Shaping a helical minibinder against a flea protein

A methionine sits on a loop of the target, its flexible, oily side chain surrounded by residues from one helix of the binder. The target is the putative TLR4 regulator and MIR-interacting MSAP from Pulicidae, the fleas, and the binder is a 67-residue minibinder. Every structure and outcome here comes from computer prediction, and none has been measured in an experiment.

Target sequence: MKNFLILVLLCTMKTIVESQIDINELKCLICQVTIDELLDDIGSVDPNKKVNVGNFRLDGSGNANSQKIPYTKSEVYLSDLLDSVCDKMDDYVRAVTKKTQQLTLLRIVSKDGKMNSKMSDVDVIQDGDLNKSLKYYCEGILGENEDEIVKVLLQDTENLHYKVCNELTSLCDEDKMDNEILHGEL

Starting binder: SEEEEEARQRELARLRAHLRRPQEYLAELEIMLAESGGKDSDWIIELIIWLRRVIASVKREIAELEQ

Backbone model:
């Protein structure tokens, strides 16, 4: 009787610890793939596409000098992007790598439009929430940090994964997260 | 109420739209499985199983809202 109770307690403690670590790694991975999807959408826009901002100015000749900005820097575009990007989480699966047993998120269809060949290197996790938690956490990350994410998107998108997922949100530990895993390397 | 019915219809439309990609992926994977001849097909089978569960779950939500 006593040995059975100790075994049950040890099993439950193991499960709790593994679940907590998995959640923290999962949130980091969600942040990384969310940034990937933001950058992909932005990168799909014609860099020469411009929009007018509502400021009116006259130049030295008396002509209206409407200020134009890139479309991807406009409030309309960024608002629509941030409102919709988490729907992309439906295109991802949770998996563990066969060789290293590392948790990962993989897009089912790679960016070239073909089934992602990296799927042969992982075991898909058959979870009960069927990715609803991926969308939920994506929405939480963006909703809690929207103003700061917009500021970074308005400035410079270089190192966006690091700026958002490491610096702004602290979701990714530098020692634990290798950018190569989420940038297409397993 | 009319507001409740409008919200229900919006949710139904969202759920039906949510089925499109999984069904497309499933159809492609089933073709790939048939063409593989059983070679290197374990990952294809795992994705088919996962997609069938996603589709079944979404269809169950639709059926519950239609009642």
């Amino acid at each position: 009787m006593k040995n059975f109770l100790i075994l049950v307690l040890l099993c439950t403690m193991k499960t709790i610890v593994e679940s907590q670590i998995d959640i923290n790694e999962l949130k980091c991975l969600i942040c990384q793939v969310t940034i990937d999807e933001l950058l992909d959408d932005i990168g799909s826009v014609d860099p020469n596409k411009k929009v007018n901002v509502g400021n009116f100015r006259l130049d030295g000749s008396g002509n209206a000098n409407s200020q134009k900005i890139p479309y991807t820097k406009s409030e309309v575009y960024l608002s629509d992007l941030l409102d919709s990007v988490c729907d992309k989480m439906d295109d991802y699966v949770r998996a563990v790598t066969k060789k290293t047993q590392q948790l990962t998120l993989l897009r089912i269809v790679s960016k070239d439009g073909k089934m992602n060949s990296k799927m042969s290197d992982v075991d898909v996790i058959q979870d009960g929430d069927l990715n609803k938690s991926l969308k939920y956490y994506c929405e939480g990350i963006l909703g809690e940090n929207e103003d700061e994410i917009v500021k970074v998107l308005l400035q410079d998108t270089e190192n966006l994964h690091y700026k958002v997922c490491n610096e702004l949100t602290s979701l990714c530990d530098e020692d634990k997260m290798d950018n190569e895993i989420l940038h297409g390397e397993l | 109420s009319e507001e409740e019915e409008e919200a229900r219809q919006r949710e139904l439309a969202r759920l039906r739209a949510h089925l499109r990609r999984p069904q497309e992926y499933l159809a492609e994977l089933e073709i790939m499985l048939a063409e593989s001849g059983g070679k290197d097909s374990d990952w294809i089978i795992e994705l088919i199983i996962w997609l069938r569960r996603v589709i079944a779950s979404v269809k169950r939500e639709i059926a519950e809202l239609e009642q």

That methionine is target M115, and it meets Y25, E28, L29 and M32 on the binder's first helix. The same helix reaches the acidic target residues D90 and D91, while the second helix covers a hydrophobic patch and the stretch around target Q126. Each candidate is made from the best design so far, the parent, and compared with it. Substitutions are always in the binder.

The first candidate is Y25->N/L29->F. In the parent, Y25 hydrogen bonds to target D91 and rests against I108, V109 and M115, while L29 also touches M115. Predicted binding under this pair is severely impaired. The model cannot place the binder reliably, so there are no new contacts to read. Losing the aromatic ring at 25 or crowding position 29 could each be responsible.

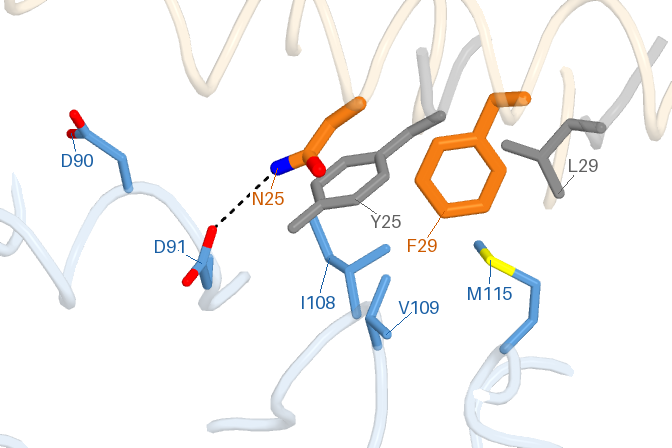
Y25->N/L29->F near target D91, I108, V109 and M115, with old side chains in gray, new ones in orange and target residues in blue. The close-ups each come from a single predicted structure, whose polar contacts are dashed; only those that persist from model to model count as bonds in the text.

R21->V replaces a first-helix arginine that lies against target D91 and forms a salt bridge with it. The substitution appears to impair modelled binding greatly, leaving no dependable pose. Valine is short and uncharged, so the missing salt bridge is a likely cause, though its poor fit to helices may contribute.

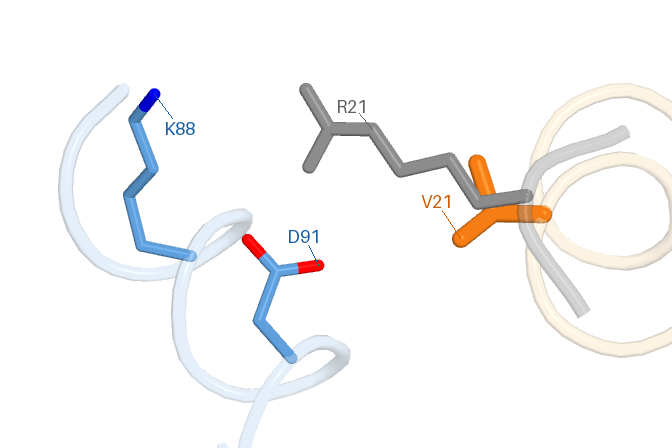
R21->V beside target K88 and D91.

Y25->W exchanges the tyrosine that spans target D91, I108, V109 and M115 for a larger aromatic. The predicted binding call is a gain, and this candidate becomes the parent. W25 packs against D91, I108 and V109, without the hydrogen bond or, in this structure, the M115 contact. Elsewhere, binder E46 settles against target D123 and V124, and binder W50 reaches L130. A broad ring seems to be worth more here than the tyrosine hydroxyl.

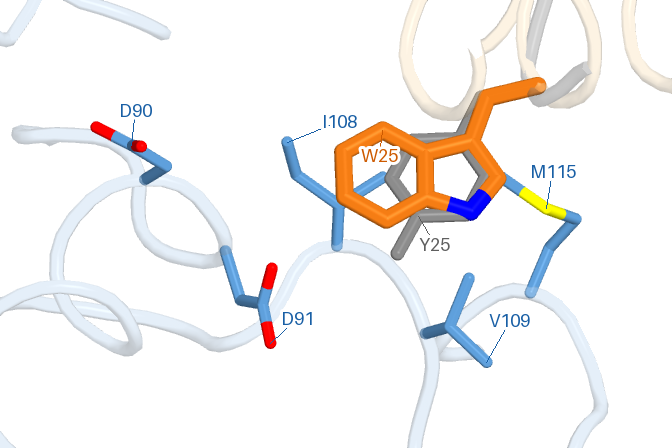
Y25->W among target D91, I108, V109 and M115.

L47->F enlarges a second-helix leucine that touches target I108 in the new parent. This binder is predicted to bind more weakly than the parent. F47 meets target M119 and V124 instead, and neighbouring binder E46 loses its packing against D123 and V124. The ring may be hard to accommodate with these particular neighbours.

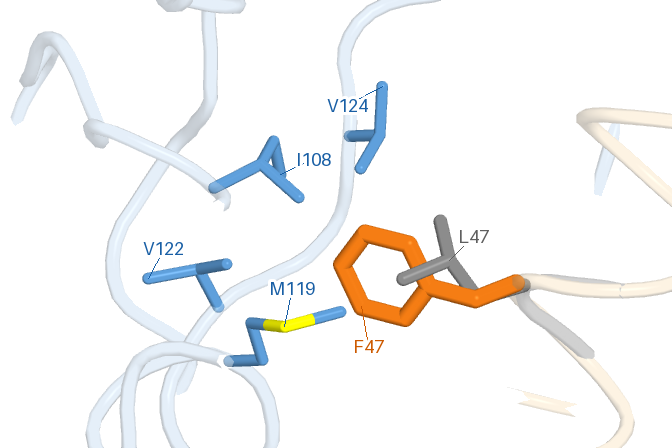
L47->F with target I108, M119, V122 and V124, the old binder laid onto the new pose.

M32->L/E46->D alters both helices. M32 touches target M115, while E46 hydrogen bonds to the backbone of target V124 and sits close to the like charge of D123. Expected affinity after the pair is sharply reduced, and no trustworthy complex emerges. Both replacements have less reach and might fall short of their partners, but their effects cannot be separated here.

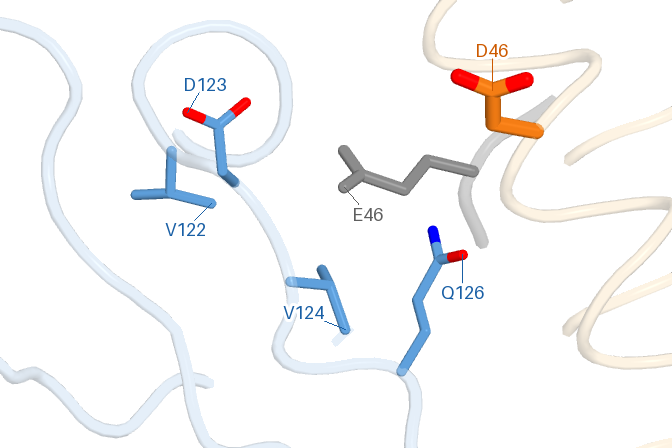
E46->D alongside target V122, D123, V124 and Q126.

E28->S trims a first-helix glutamate that leans on target M115. With serine in place, computed binding is much weaker than for the parent, and the binder's position is uncertain. Glutamate has a short hydrocarbon stem beneath its charge, and that stem may give the methionine a surface that serine cannot.

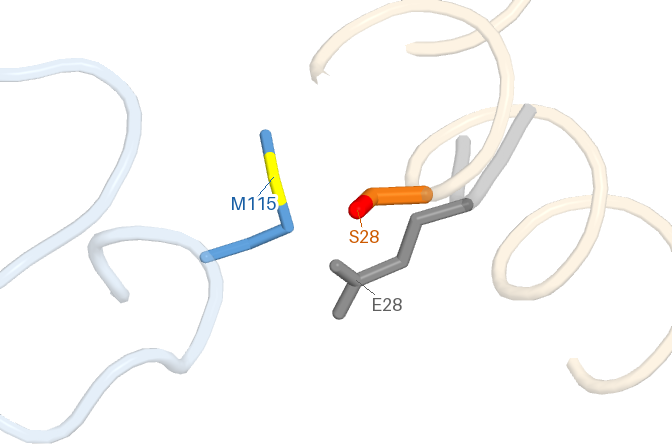
E28->S next to target M115.

E28->S/L47->M/R53->A combines that serine with changes on the second helix. Besides the E28 contact with M115, the parent has L47 on target I108, and R53 touching target L130 and hydrogen bonding to the backbone of Q126 and D127. Predicted binding under the trio is heavily impaired, with no reliable placement. E28->S did comparable damage alone, so this says little about the other substitutions.

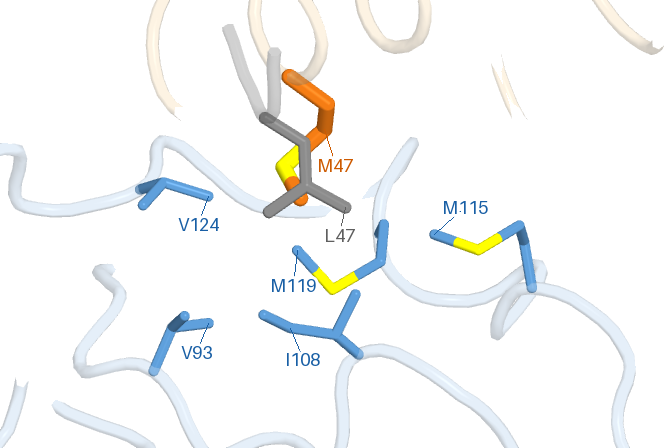
L47->M among target V93, I108, M115, M119 and V124.

W25->R/E46->Q replaces the tryptophan lying on target D91, I108 and V109, and neutralizes the glutamate beside target D123. The pair appears to impair predicted binding. R25 forms a salt bridge with D91 and still touches V109, but it leaves I108 and approaches the positive charge of target R107. Q46 hydrogen bonds to D123 and keeps its link to the V124 backbone. Those glutamine contacts look favorable, which makes the arginine the likelier cost.

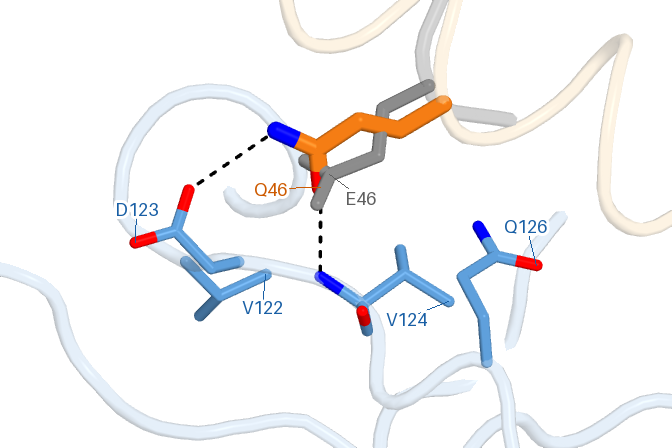
E46->Q facing target V122, D123, V124 and Q126.

E46->D/L47->F/E61->L runs along the second helix, where E46 grips the backbone of target V124, L47 touches I108 and E61 forms a salt bridge with K132. The computed binding call is essentially no change, and the parent stays. F47 nestles among target V93, L106, I108, M119, V122 and V124, while D46 loses the V124 hydrogen bond and L61 makes no lasting contact.

Since L47->F alone is a predicted loss, context matters. Perhaps the shorter aspartate lets the ring settle in, and the added packing offsets the lost polar contacts. Aspartate being tolerated here also casts some suspicion on M32->L in the earlier pair.

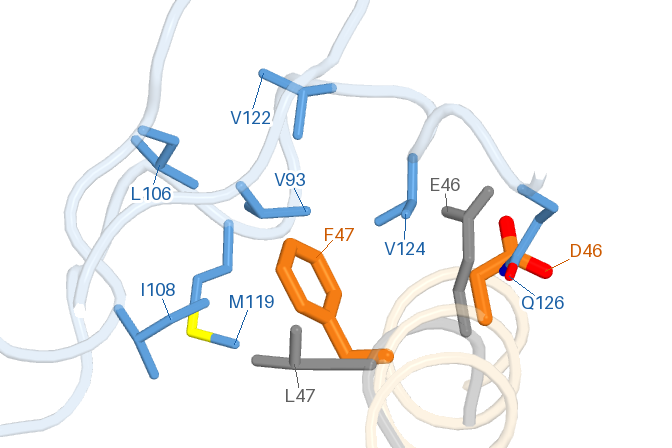
L47->F and E46->D with target V93, L106, I108, M119, V122, V124 and Q126.

E28->H puts a ring in place of the glutamate beside target M115. This binder is predicted to bind far more weakly than the parent, and the model finds no convincing arrangement for it. With serine and histidine both faring badly, bulk alone seems insufficient. Glutamate's shape, charge or preference for helices could matter, and its contact with M115 does not reveal which.

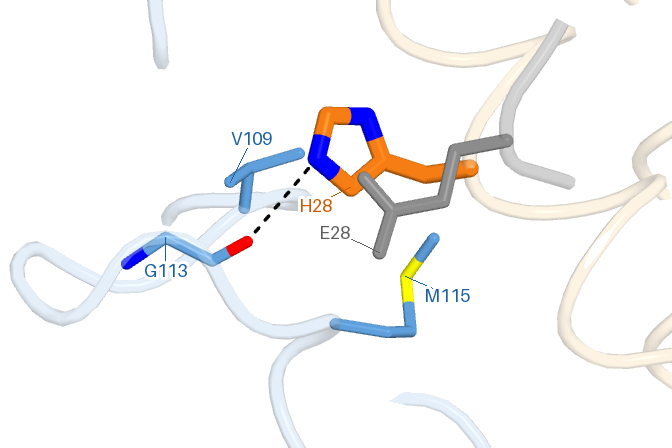
E28->H near target V109, G113 and M115.

D40->T/L47->V changes a binder loop residue with no persistent target contact, along with the leucine on target I108. Predicted affinity after these substitutions is greatly reduced, and the pose is unresolved. Valine may be too short for the hydrophobic patch, or D40 may help shape the turn between the helices.

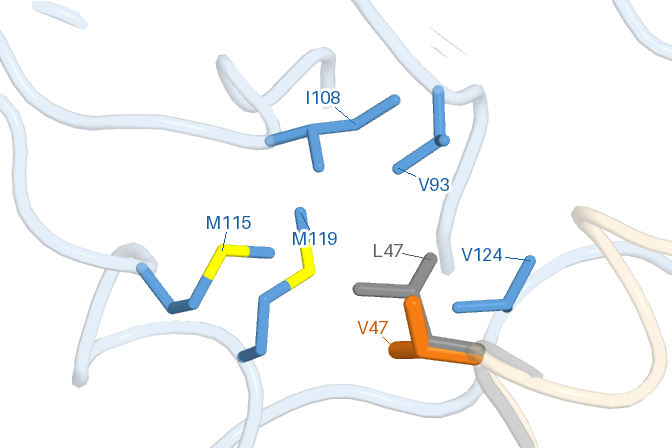
L47->V with target V93, I108, M115, M119 and V124, the variant laid onto the earlier design's pose.

W50->K swaps out a second-helix tryptophan that lies across target V93, I108, V124, Q126, L130 and N131. With lysine in place, modelled binding is far weaker than for the parent, and no clear docking position remains. A thin, charged chain is probably a poor substitute for a flat ring on this largely hydrophobic surface.

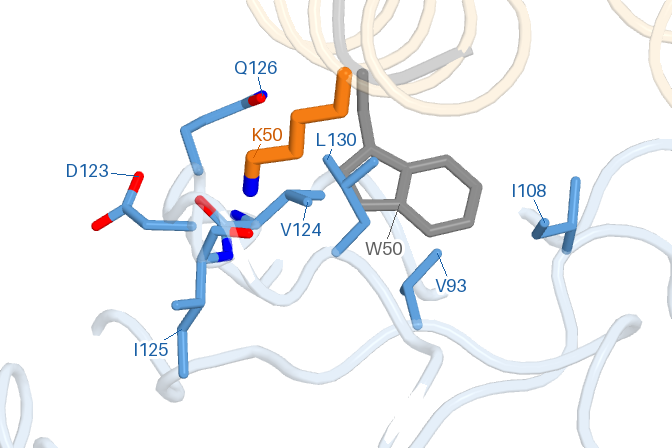
W50->K with target V93, I108, V124, Q126 and L130, the variant laid onto the earlier design's pose.

W50->Y/R53->Q changes the same tryptophan, plus the arginine that bonds to the backbone of target Q126 and D127. Predicted binding under this pair is improved, and both substitutions join W25 in the parent. Y50 packs against target V93, V124, G128 and N131 and hydrogen bonds to N131. Q53 hydrogen bonds to Q126 and the backbone of G128. Nearby, binder W43, L47 and I49 pick up contacts with target M115, M119 and Q126, respectively. The smaller side chains may let the helix sit more snugly, though neither can be credited alone.

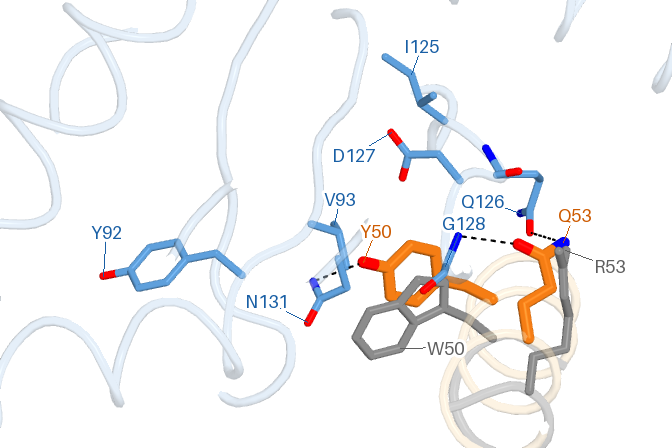
W50->Y/R53->Q beside target V93, Q126, D127, G128 and N131.

E2->D/P22->S/E46->Q changes two first-helix residues that have no regular contact with the target, and the glutamate that bonds to the target V124 backbone close to D123. The combination appears to improve predicted binding, and all three are carried forward. Q46 keeps the backbone bond and trades charge repulsion for a hydrogen bond to D123. D2 and S22 still make no stable contact, but binder R14 gains a salt bridge with target D90, and binder H18 bonds to that residue's backbone.

Relief of the repulsion is a plausible explanation, although Q46 did not deliver a gain when paired with R25. Removing a proline may also help the first helix form properly.

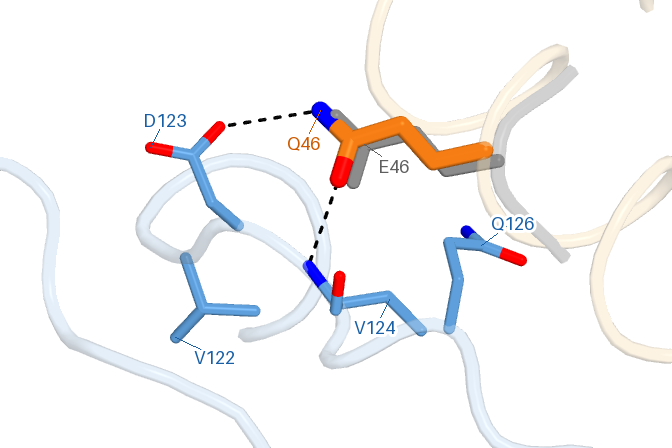
E46->Q against target V122, D123, V124 and Q126.

R21->D/M32->V/Q53->Y replaces the arginine paired with target D91, the methionine on M115 and the glutamine bonded to Q126 and G128. The predicted binding call is a large loss. D21 and V32 no longer hold any target residue, and Y53 lies against D127 and G128 without the glutamine's hydrogen bonds. Binder W25 also slips off D91. Putting an acid near D91 probably hurts, in keeping with the R21->V result, but all three substitutions may contribute.

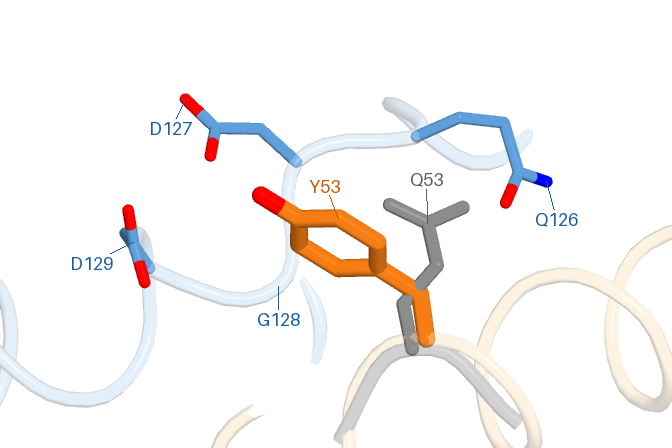
Q53->Y along target Q126, D127, G128 and D129.

H18->L/Y50->N replaces the histidine on target D90 and the tyrosine that now covers V93, I108, V124 and G128. This binder is expected to bind much more weakly than the parent. It adopts a different pose, with L18 on target I108 and N50 hydrogen bonding to the backbone of M119, V122 and V124. These new bonds apparently cannot make up for the original arrangement, and the result fits a need for an aromatic ring at 50 without isolating it.

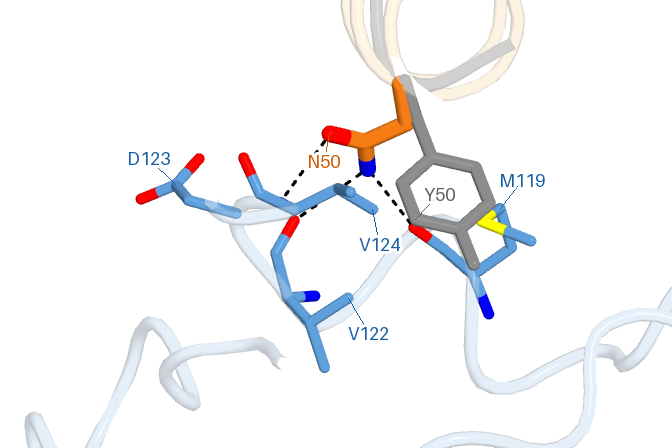
Y50->N with target M119, V122, D123 and V124, the old binder laid onto the new pose.

The best design overall carries E2->D/P22->S/Y25->W/E46->Q/W50->Y/R53->Q. Its predicted binding is far better than that of the starting design, and its interface is modelled with confidence.

Final binder: SDEEEEARQRELARLRAHLRRSQEWLAELEIMLAESGGKDSDWIIQLIIYLRQVIASVKREIAELEQ

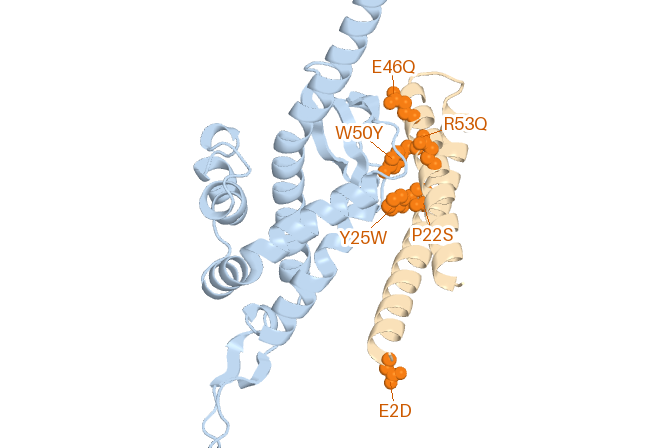
The whole final complex, with the target in pale blue, the binder in pale orange and side chains that differ from the start as orange spheres.

Against this target, the predictions favor aromatic anchors at binder positions 25 and 50. Tryptophan does best at 25, over target D91, I108 and V109. Tyrosine at 50, introduced together with glutamine at 53, covers target V93 and V124. Around target M115, the favored design keeps E28, L29, M32 and W43, with the clearest evidence for E28. Leucine is the safest choice at 47, where phenylalanine breaks even only alongside other substitutions.

Around that core, the predictions favor polar side chains matched to the target's acids and exposed backbone: arginine at 21 for D91, R14 and H18 for D90, and neutral glutamines at 46 and 53 for the stretch from D123 to G128. They argue against removing or reversing the charge at 21, replacing E28 with serine or histidine, and trading either aromatic anchor for a small polar or charged residue. Shortening the side chains at 32 or 47 also looks risky, though that evidence comes only from combined substitutions.